# Designing an Fv against the Leptospira weilii MazG domain

A glutamate near the target's C terminus sat in the midst of the antibody's CDR-H3 contacts, touched by an arginine and neighbouring tyrosines. The target was a MazG nucleotide pyrophosphohydrolase domain protein from Leptospira weilii. All structures and outcomes here were computed, not measured, so the predicted effects on binding may be mistaken.

Target sequence: MIPNEVFEKIILERIRQESLREEGKFKYTAATPCLREELKLSILVEEVGEVAKCLNESQHGTHALEKELIQIMAVCLAWLESDSFR

Starting Fv: VH: EVQLVESGGGVVQPGRSLRLSCAASGFTFSRYAMHWVRQAPGRGLEWVAVIWGDGSTKHYVDSVKGRFTISRDNSKNTLYLQMNSLRAEDTAVYFCASDARPYYPFIKYWGQGTLVTVSS VL: DIQMTQSPSSLSASVGDRVTITCRASQSVSFFLNWYQQKPGKAPNLLIFAASYRNSGVPSRFSGSGSGTEFTLTISSLQPEDFAAYYCLQSYNYPLTFGQGTRLEIK

Computed backbone of the complex, before any changes:
Amino acid sequence: MIPNEVFEKIILERIRQESLREEGKFKYTAATPCLREELKLSILVEEVGEVAKCLNESQHGTHALEKELIQIMAVCLAWLESDSFR
Amino acid sequence: EVQLVESGGGVVQPGRSLRLSCAASGFTFSRYAMHWVRQAPGRGLEWVAVIWGDGSTKHYVDSVKGRFTISRDNSKNTLYLQMNSLRAEDTAVYFCASDARPYYPFIKYWGQGTLVTVSS
Amino acid sequence: DIQMTQSPSSLSASVGDRVTITCRASQSVSFFLNWYQQKPGKAPNLLIFAASYRNSGVPSRFSGSGSGTEFTLTISSLQPEDFAAYYCLQSYNYPLTFGQGTRLEIK
Repeated sequence: MIPNEVFEKIILERIRQESLREEGKFKYTAATPCLREELKLSILVEEVGEVAKCLNESQHGTHALEKELIQIMAVCLAWLESDSFR
Repeated sequence: EVQLVESGGGVVQPGRSLRLSCAASGFTFSRYAMHWVRQAPGRGLEWVAVIWGDGSTKHYVDSVKGRFTISRDNSKNTLYLQMNSLRAEDTAVYFCASDARPYYPFIKYWGQGTLVTVSS
Repeated sequence: DIQMTQSPSSLSASVGDRVTITCRASQSVSFFLNWYQQKPGKAPNLLIFAASYRNSGVPSRFSGSGSGTEFTLTISSLQPEDFAAYYCLQSYNYPLTFGQGTRLEIK
């Protein structure tokens, strides 16, 4: 069971990411219509890299790690929203 | 373009029944939670009911529980509200509404509404 | 049930004014708070979702803030088309509940 607090954080991050796309700071999200599956995977792998960077730098404590993991989950949520799952 | 079009409103006597329909287009209907929201003449908005995309979960405002049934037919892209045992206080414009995205509850899309009048 | 209380219930203002509408929840709704505009005879129109995010196409003069139990909608420079009813909606728990509404009228 995912705690309500964690689920709320994932939703908020998902909203933030889509807002950045609407502002033009991101070209797309994993939810963008007609986006190639390989690009959705690339977005996800980039976020996994941020976790690795966090761990390799031994900094920011558990809050920084939590933030990166929430970002991964938000990318997964965007992918599940997409036309891949019609 | 997302479109929601309600129908089935009318004038009925207390105790009678009506069924409202909402035809949806412009999105993958089966993935979105759908809502009914009503507004009595000159009054504010009141949320009435929700049904999740797969029809598995329904919730209602207390004042309509046991009398109203929300349902959907995903093969016809149609949402329904069966209203039984109607009372004068059910008089309102009934709006069909949809969440902005699957999986989280931010109502964005609305129909034009259909008027239900319950009077003797 | 979570009660949503809007203030003021009505407001008279002139074009160009800055207006603020407040919505208070009887218990925390986190960021699950939307703002809607409704013109007479029309369906509501989403302005702000998740407390502070403007819906696509909504002019930048509309902004939302707050979290938990207290939320504010601000219109920074009122335009003639902004005279309407405004509603907040919490979607944190069932039943979903609207505030009672704020009528914004031309002075």

H: and L: mark the antibody's heavy and light chains, each numbered sequentially, and unprefixed residues belong to the target. That glutamate was E81. The light chain lay along an N-terminal helix bearing E8, I11, L12 and I15. Each design was compared with its parent, the best design up to that point.

## Around E81 and I15

H:Y104→R ranked lower than the starting design. The CDR-H3 tyrosine had packed against I11, R14, L77 and E81 and hydrogen-bonded to E81. Arginine made a salt bridge to E81 but gave up I11 and L77 and put its charge beside R14, while H:R101 lost its bridge to E18. The new ion pair probably could not repay the lost packing and added repulsion.

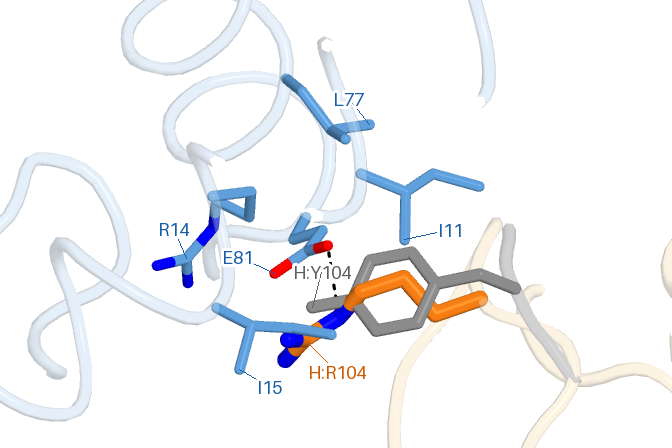
H:Y104→R near target I11, R14, L77 and E81, with the old side chain gray, the new one orange and target residues blue. Dashes in these pictures mark polar contacts in a single prediction; only those that persist from model to model count as bonds in the text.

L:F49→K was a predicted loss. This framework phenylalanine had rested on I15, whereas lysine paired with E22. H:Y104 picked up contact with I15, and H:R101 came near the like-charged R21. An exposed salt bridge competes with water, which may make it a poor trade for a ring against isoleucine.

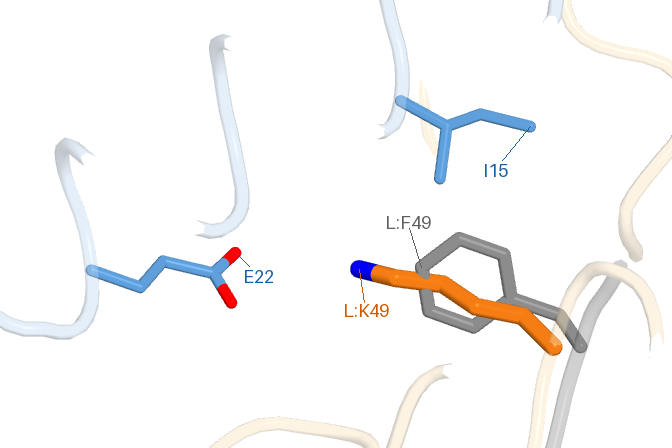
L:F49→K with target I15 and E22.

H:R101→Y left predicted affinity about the same, and the parent stayed. Arginine had bridged E18 and E81, but close to the positive R14. Tyrosine only grazed R14 and E81, and H:Y104 lost its packing on R14. Relief from repulsion may have offset the lost salt bridges.

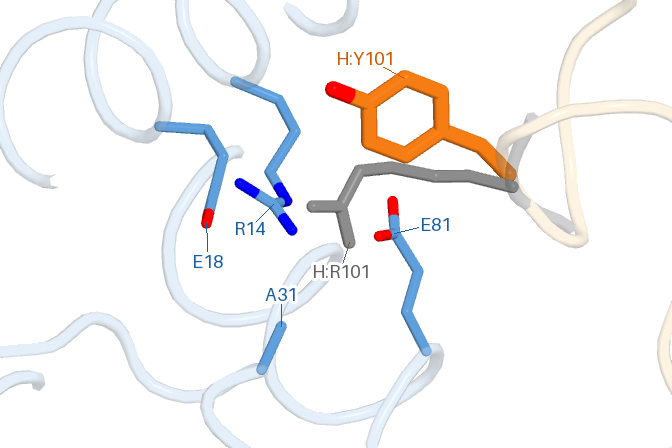
H:R101→Y with target R14, E18 and E81.

H:Y103→G ranked far lower. The tyrosine had covered L77, L80 and E81, and without it the complex could not be modelled reliably. Glycine removes the ring and loosens the backbone, so both packing and loop shape may have suffered.

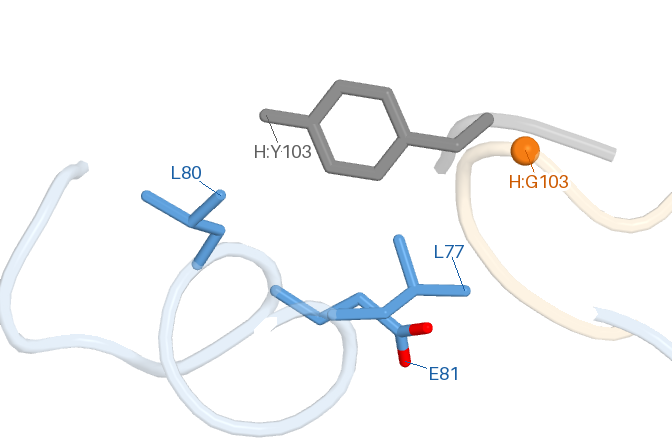
H:Y103→G with target L77, L80 and E81.

## CDR-H3 and the light chain at E8

H:R101→Y + H:Y104→S + L:F32→L + L:Y92→D was a large predicted loss, with no dependable pose. In the parent, L:F32 had packed on E8 and I11, and L:Y92 had hydrogen-bonded to E8. Since H:R101→Y was neutral alone, the likelier causes were the loss of these rings and that of H:Y104, or an aspartate placed near E8.

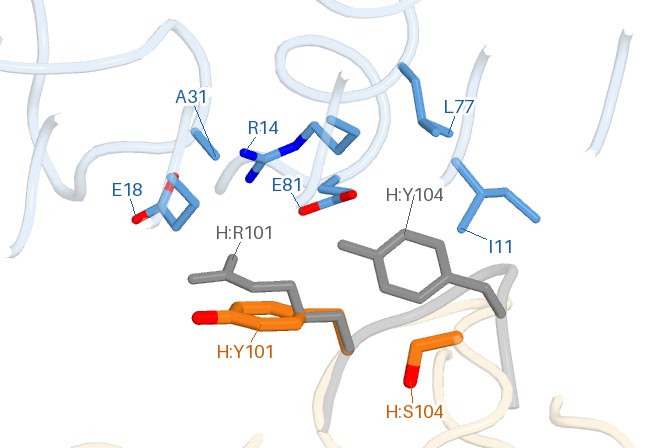
H:R101→Y and H:Y104→S laid onto the parent's pose, with target I11, R14, E18 and E81.

H:P102→Y ranked level with the parent and was not kept. Proline had brushed E81, and tyrosine did little more against L80 and E81. Next door, H:Y104 lost its hydrogen bond and packing with E81, which suggested those contacts were dispensable.

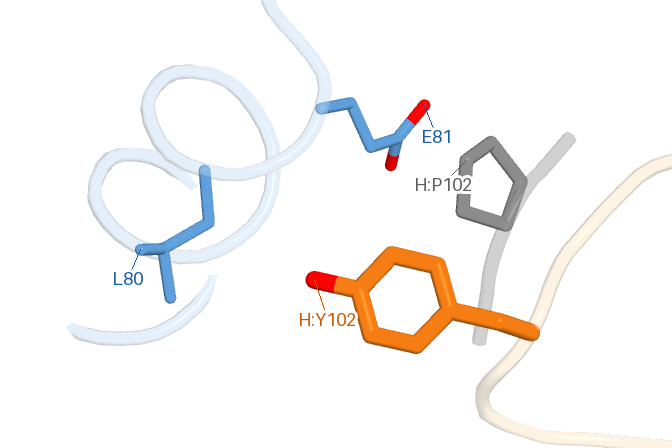
H:P102→Y with target L80 and E81.

H:P105→T + L:F32→R + L:Y92→R ranked higher and became the parent. In CDR-L1, L:R32 replaced ring packing on E8 and I11 with a salt bridge to E8. In CDR-L3, L:R92 packed against E8 where tyrosine had hydrogen-bonded. Neither residue at H:105 held a steady target contact.

Elsewhere, H:R31 added hydrogen bonds to the backbone of E81 and S82, and L:A50 met I15. H:R101 lost its E18 bridge, and H:Y104 its packing on R14 and E81. Positive charge around E8 was a plausible source of the predicted gain, though no mutation was tested separately.

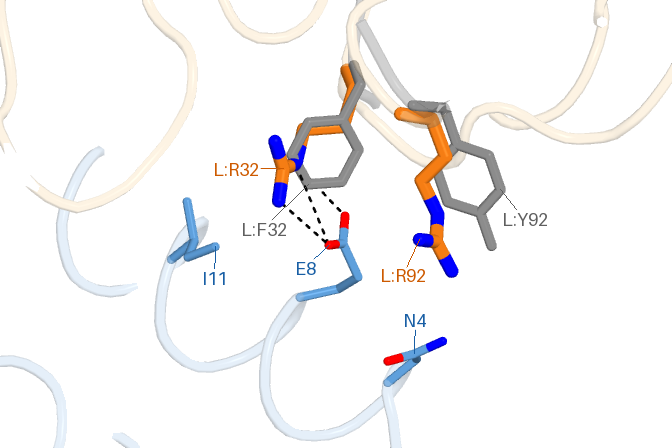
L:F32→R and L:Y92→R with target N4, E8 and I11.

## CDR-H1 and the contacts along the helix

H:R31→G + H:Y104→F + L:A50→S was expected to reduce affinity sharply. In the parent, H:R31 had bonded to the backbone of L80, E81 and S82 and packed on F85, while H:Y104 touched I11 and L:A50 touched I15. The variant gave no trustworthy pose. Removing the arginine was the most drastic change, but the other mutations could have contributed.

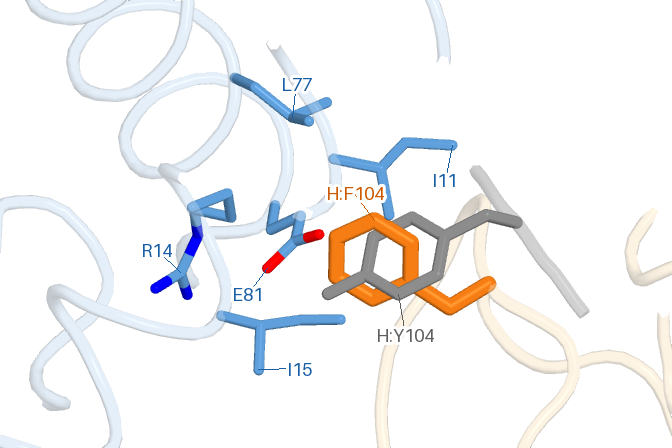
H:Y104→F with target I11, R14, I15 and E81.

H:T28→E + H:Y103→H + L:F31→I + L:R32→P also ranked far lower, and its placement was uncertain. H:T28 had only skimmed R86, but the rest were substantial contacts: H:Y103 on L77, L80 and E81, L:F31 on E8, I11 and L12, and L:R32 bridging E8. Proline could not keep that bridge and may also have distorted CDR-L1.

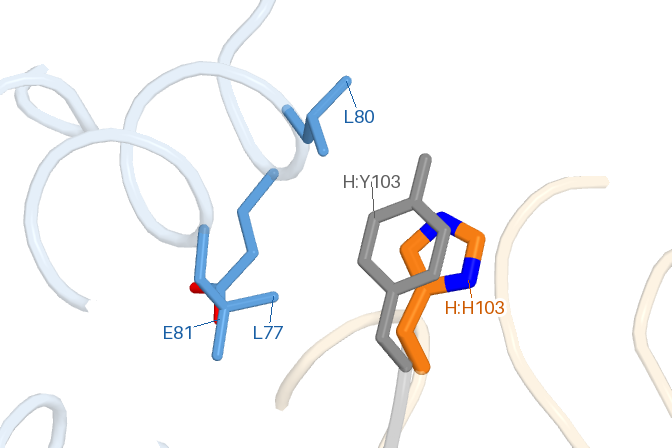
H:Y103→H laid onto the parent's pose, with target L77, L80 and E81.

## Behind the contact surface

With H:F106→N, predicted affinity was higher, and the mutation was carried forward. This CDR-H3 phenylalanine had touched I15 in the starting design but had no steady target contact in the parent, and neither did asparagine. H:R101 regained its E18 salt bridge and packed on E18 and E81, so the effect was probably indirect, through the loop's conformation.

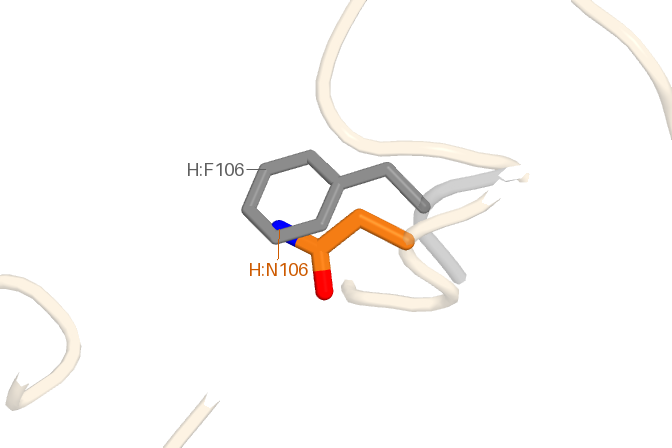
H:F106→N, with no target residue close enough to draw.

H:W52→S + H:G53→S + L:L96→W made no clear difference to the ranking and was dropped. These CDR-H2 and CDR-L3 positions had no lasting target contact before or after. Even so, H:Y103 traded L80 for F7 and I11. H:R101 lost packing on E81, and H:R31 lost its L80 bond and approached the like-charged R86.

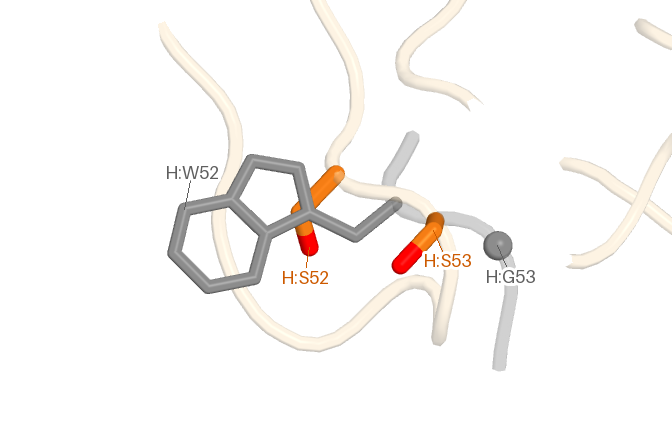
H:W52→S and H:G53→S, with no target residue in range.

L:L96→W alone was a predicted loss. Like leucine, tryptophan made no steady target contact, but L:R92 lost a hydrogen bond to the P3 backbone. The bulky ring may have crowded nearby loops while H:W52 was still present.

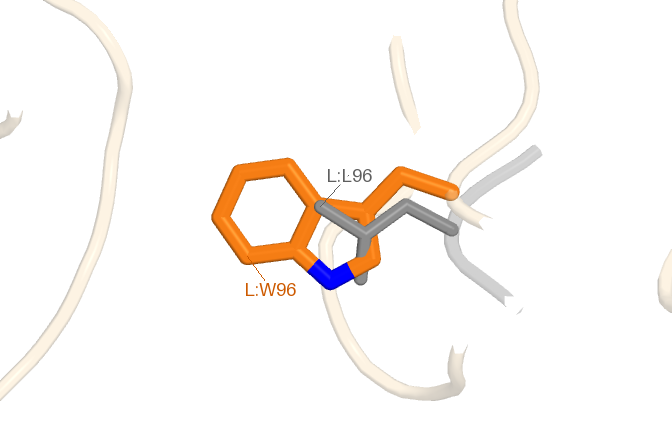
L:L96→W, with no target residue near enough to show.

H:W52→S + H:T57→E + H:A100→G + L:L96→W was expected to enhance affinity and became the parent. None of these positions contacted the target steadily, before or after. H:Y103 moved off L80 and E81 onto F7 and I11, and H:R101 lost packing on E81.

The move toward F7 appeared in both designs pairing H:S52 with L:W96, so perhaps the small serine made room for the tryptophan. That pair had not raised the ranking earlier, however, and the contacts did not reveal what H:E57 or H:G100 added.

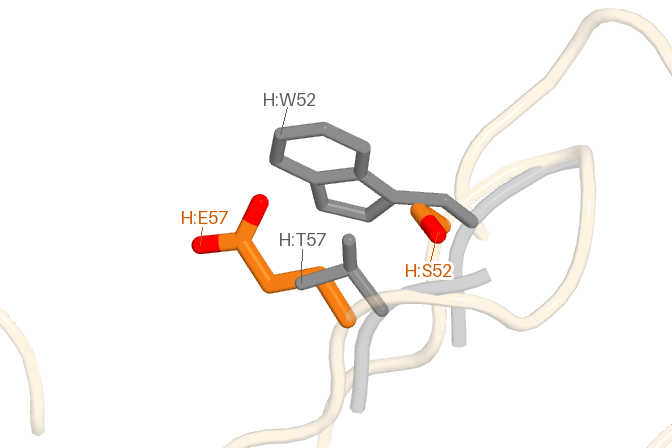
H:W52→S and H:T57→E, with no target residue close enough to draw.

## The interface arginines, H:Y103 and nearby loops

H:R31→G + H:R101→K + L:F31→S + L:R32→L brought a large predicted loss, and the pose shifted. Glycine gave up H:R31's packing on R86 and its bonds to the backbone of E81 and F85. Lysine scarcely reached E18, where arginine had bridged both E18 and E81. L:S31 and L:L32 packed only on L12, abandoning E8 and I11, and H:Y103 left F7. With contacts removed across the site, no single mutation could be blamed.

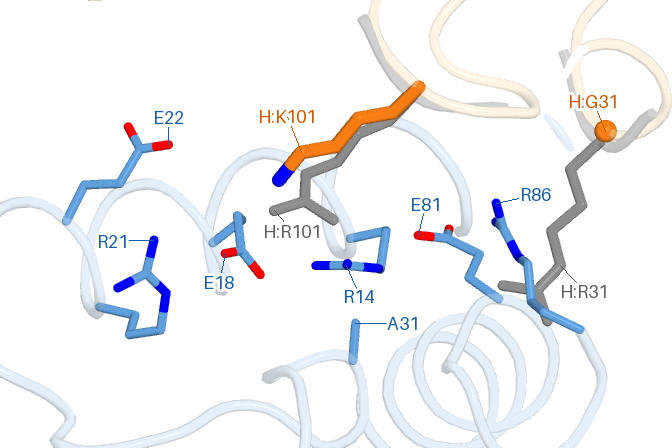
H:R101→K and H:R31→G with target R14, E18, E81 and R86.

For H:P102→Y + H:Y103→F + H:K108→R + L:R32→F, predicted affinity was much lower. H:Y102 lay on R14, I15 and E18, where proline had packed on E81, and position H:103 swapped F7 and I11 for L77 and E81. H:108 stayed out of steady contact. L:F32 packed on E8 and I11 without the salt bridge, although L:S30 hydrogen-bonded to E8. H:R101 also lost its E81 bridge and H:Y104 left I15, suggesting that CDR-H3 had been reseated unfavourably.

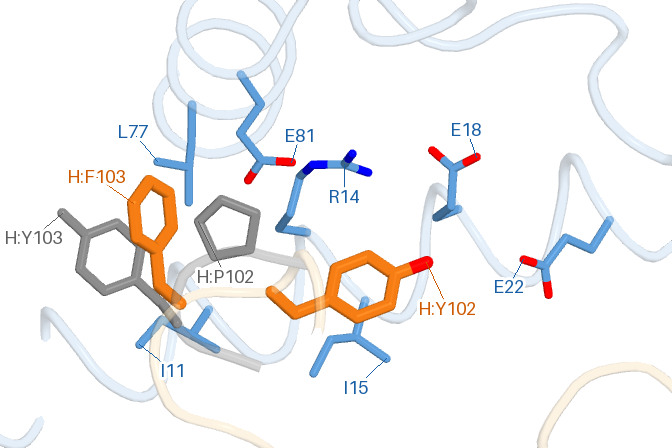
H:Y103→F and H:P102→Y with target I11, R14, I15, E18, L77 and E81.

H:R31→W + H:Y32→L + H:R101→Q ranked far below the parent and yielded no reliable pose. H:Y32 had made no steady target contact, but the arginines had held the C-terminal backbone and the E18/E81 pair. Neutral side chains cannot form salt bridges, though the earlier tolerance of H:R101→Y argued against that being the whole explanation.

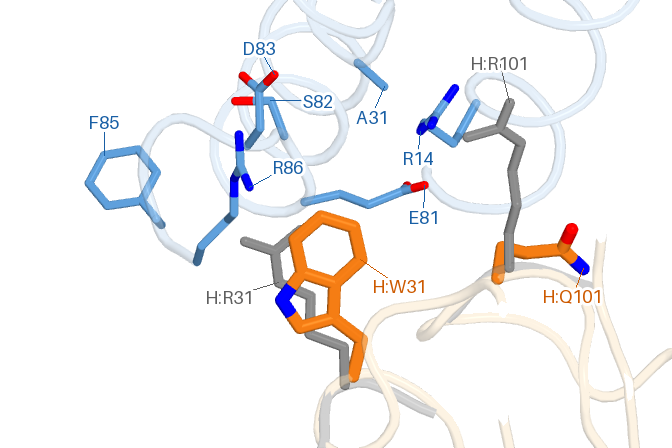
H:R31→W and H:R101→Q laid onto the parent's pose, with target R14, E81, F85 and R86.

H:G53→S left predicted affinity essentially unchanged and was not adopted. Neither residue engaged the target steadily, consistent with a CDR-H2 position that had room for a small side chain.

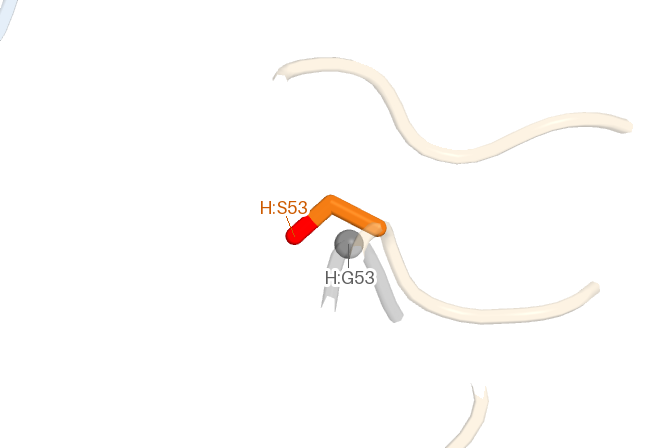
H:G53→S, with no target residue in range.

H:Y103→I + L:R32→F + L:S52→D + L:R54→K was a large predicted loss. H:I103 packed on R14 and L77 instead of F7 and I11. L:F32 again traded the E8 salt bridge for packing on E8 and I11, with L:S30 bonding to E8, and L:F49 came off I15. The CDR-L2 positions had no steady contacts either way, making the first two mutations the likelier causes.

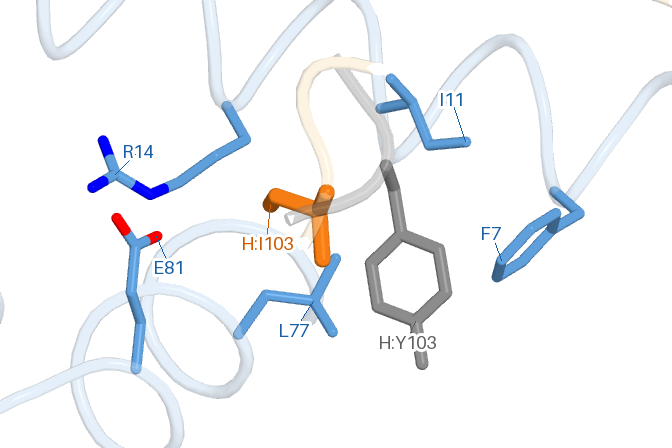
H:Y103→I with target F7, I11, R14, L77 and E81.

## The best design and what the target favours

The best design carried H:W52→S + H:T57→E + H:A100→G + H:P105→T + H:F106→N + L:F32→R + L:Y92→R + L:L96→W. It ranked far higher than the start, with moderate confidence in its predicted interface.

Final Fv: VH: EVQLVESGGGVVQPGRSLRLSCAASGFTFSRYAMHWVRQAPGRGLEWVAVISGDGSEKHYVDSVKGRFTISRDNSKNTLYLQMNSLRAEDTAVYFCASDGRPYYTNIKYWGQGTLVTVSS VL: DIQMTQSPSSLSASVGDRVTITCRASQSVSFRLNWYQQKPGKAPNLLIFAASYRNSGVPSRFSGSGSGTEFTLTISSLQPEDFAAYYCLQSRNYPWTFGQGTRLEIK

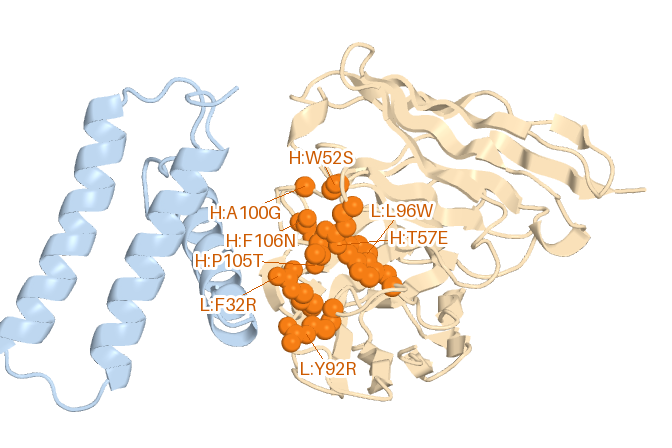
The final complex, target pale blue and binder pale orange, with side chains that differ from the start as orange spheres.

The predictions favoured aromatic cover over the target's hydrophobic helix face: H:Y103 on F7 and I11, L:F31 on I11 and L12, and H:Y104, L:F49 and L:Y53 on I15. Every design replacing H:Y103 ranked far lower, although only glycine was tested alone.

At the edges they favoured arginine, with L:R32 and L:R92 at E8 and H:R31 on the C-terminal backbone, though that evidence came from combined mutations. H:R101 bridged E18 and E81, but tyrosine did about as well in the starting design. Positions behind the interface, notably H:106 as asparagine, were also worth varying.

The changes to avoid were trading H:Y104 or L:F49 for a salt bridge, adding positive charge beside R14, and introducing L:W96 on its own.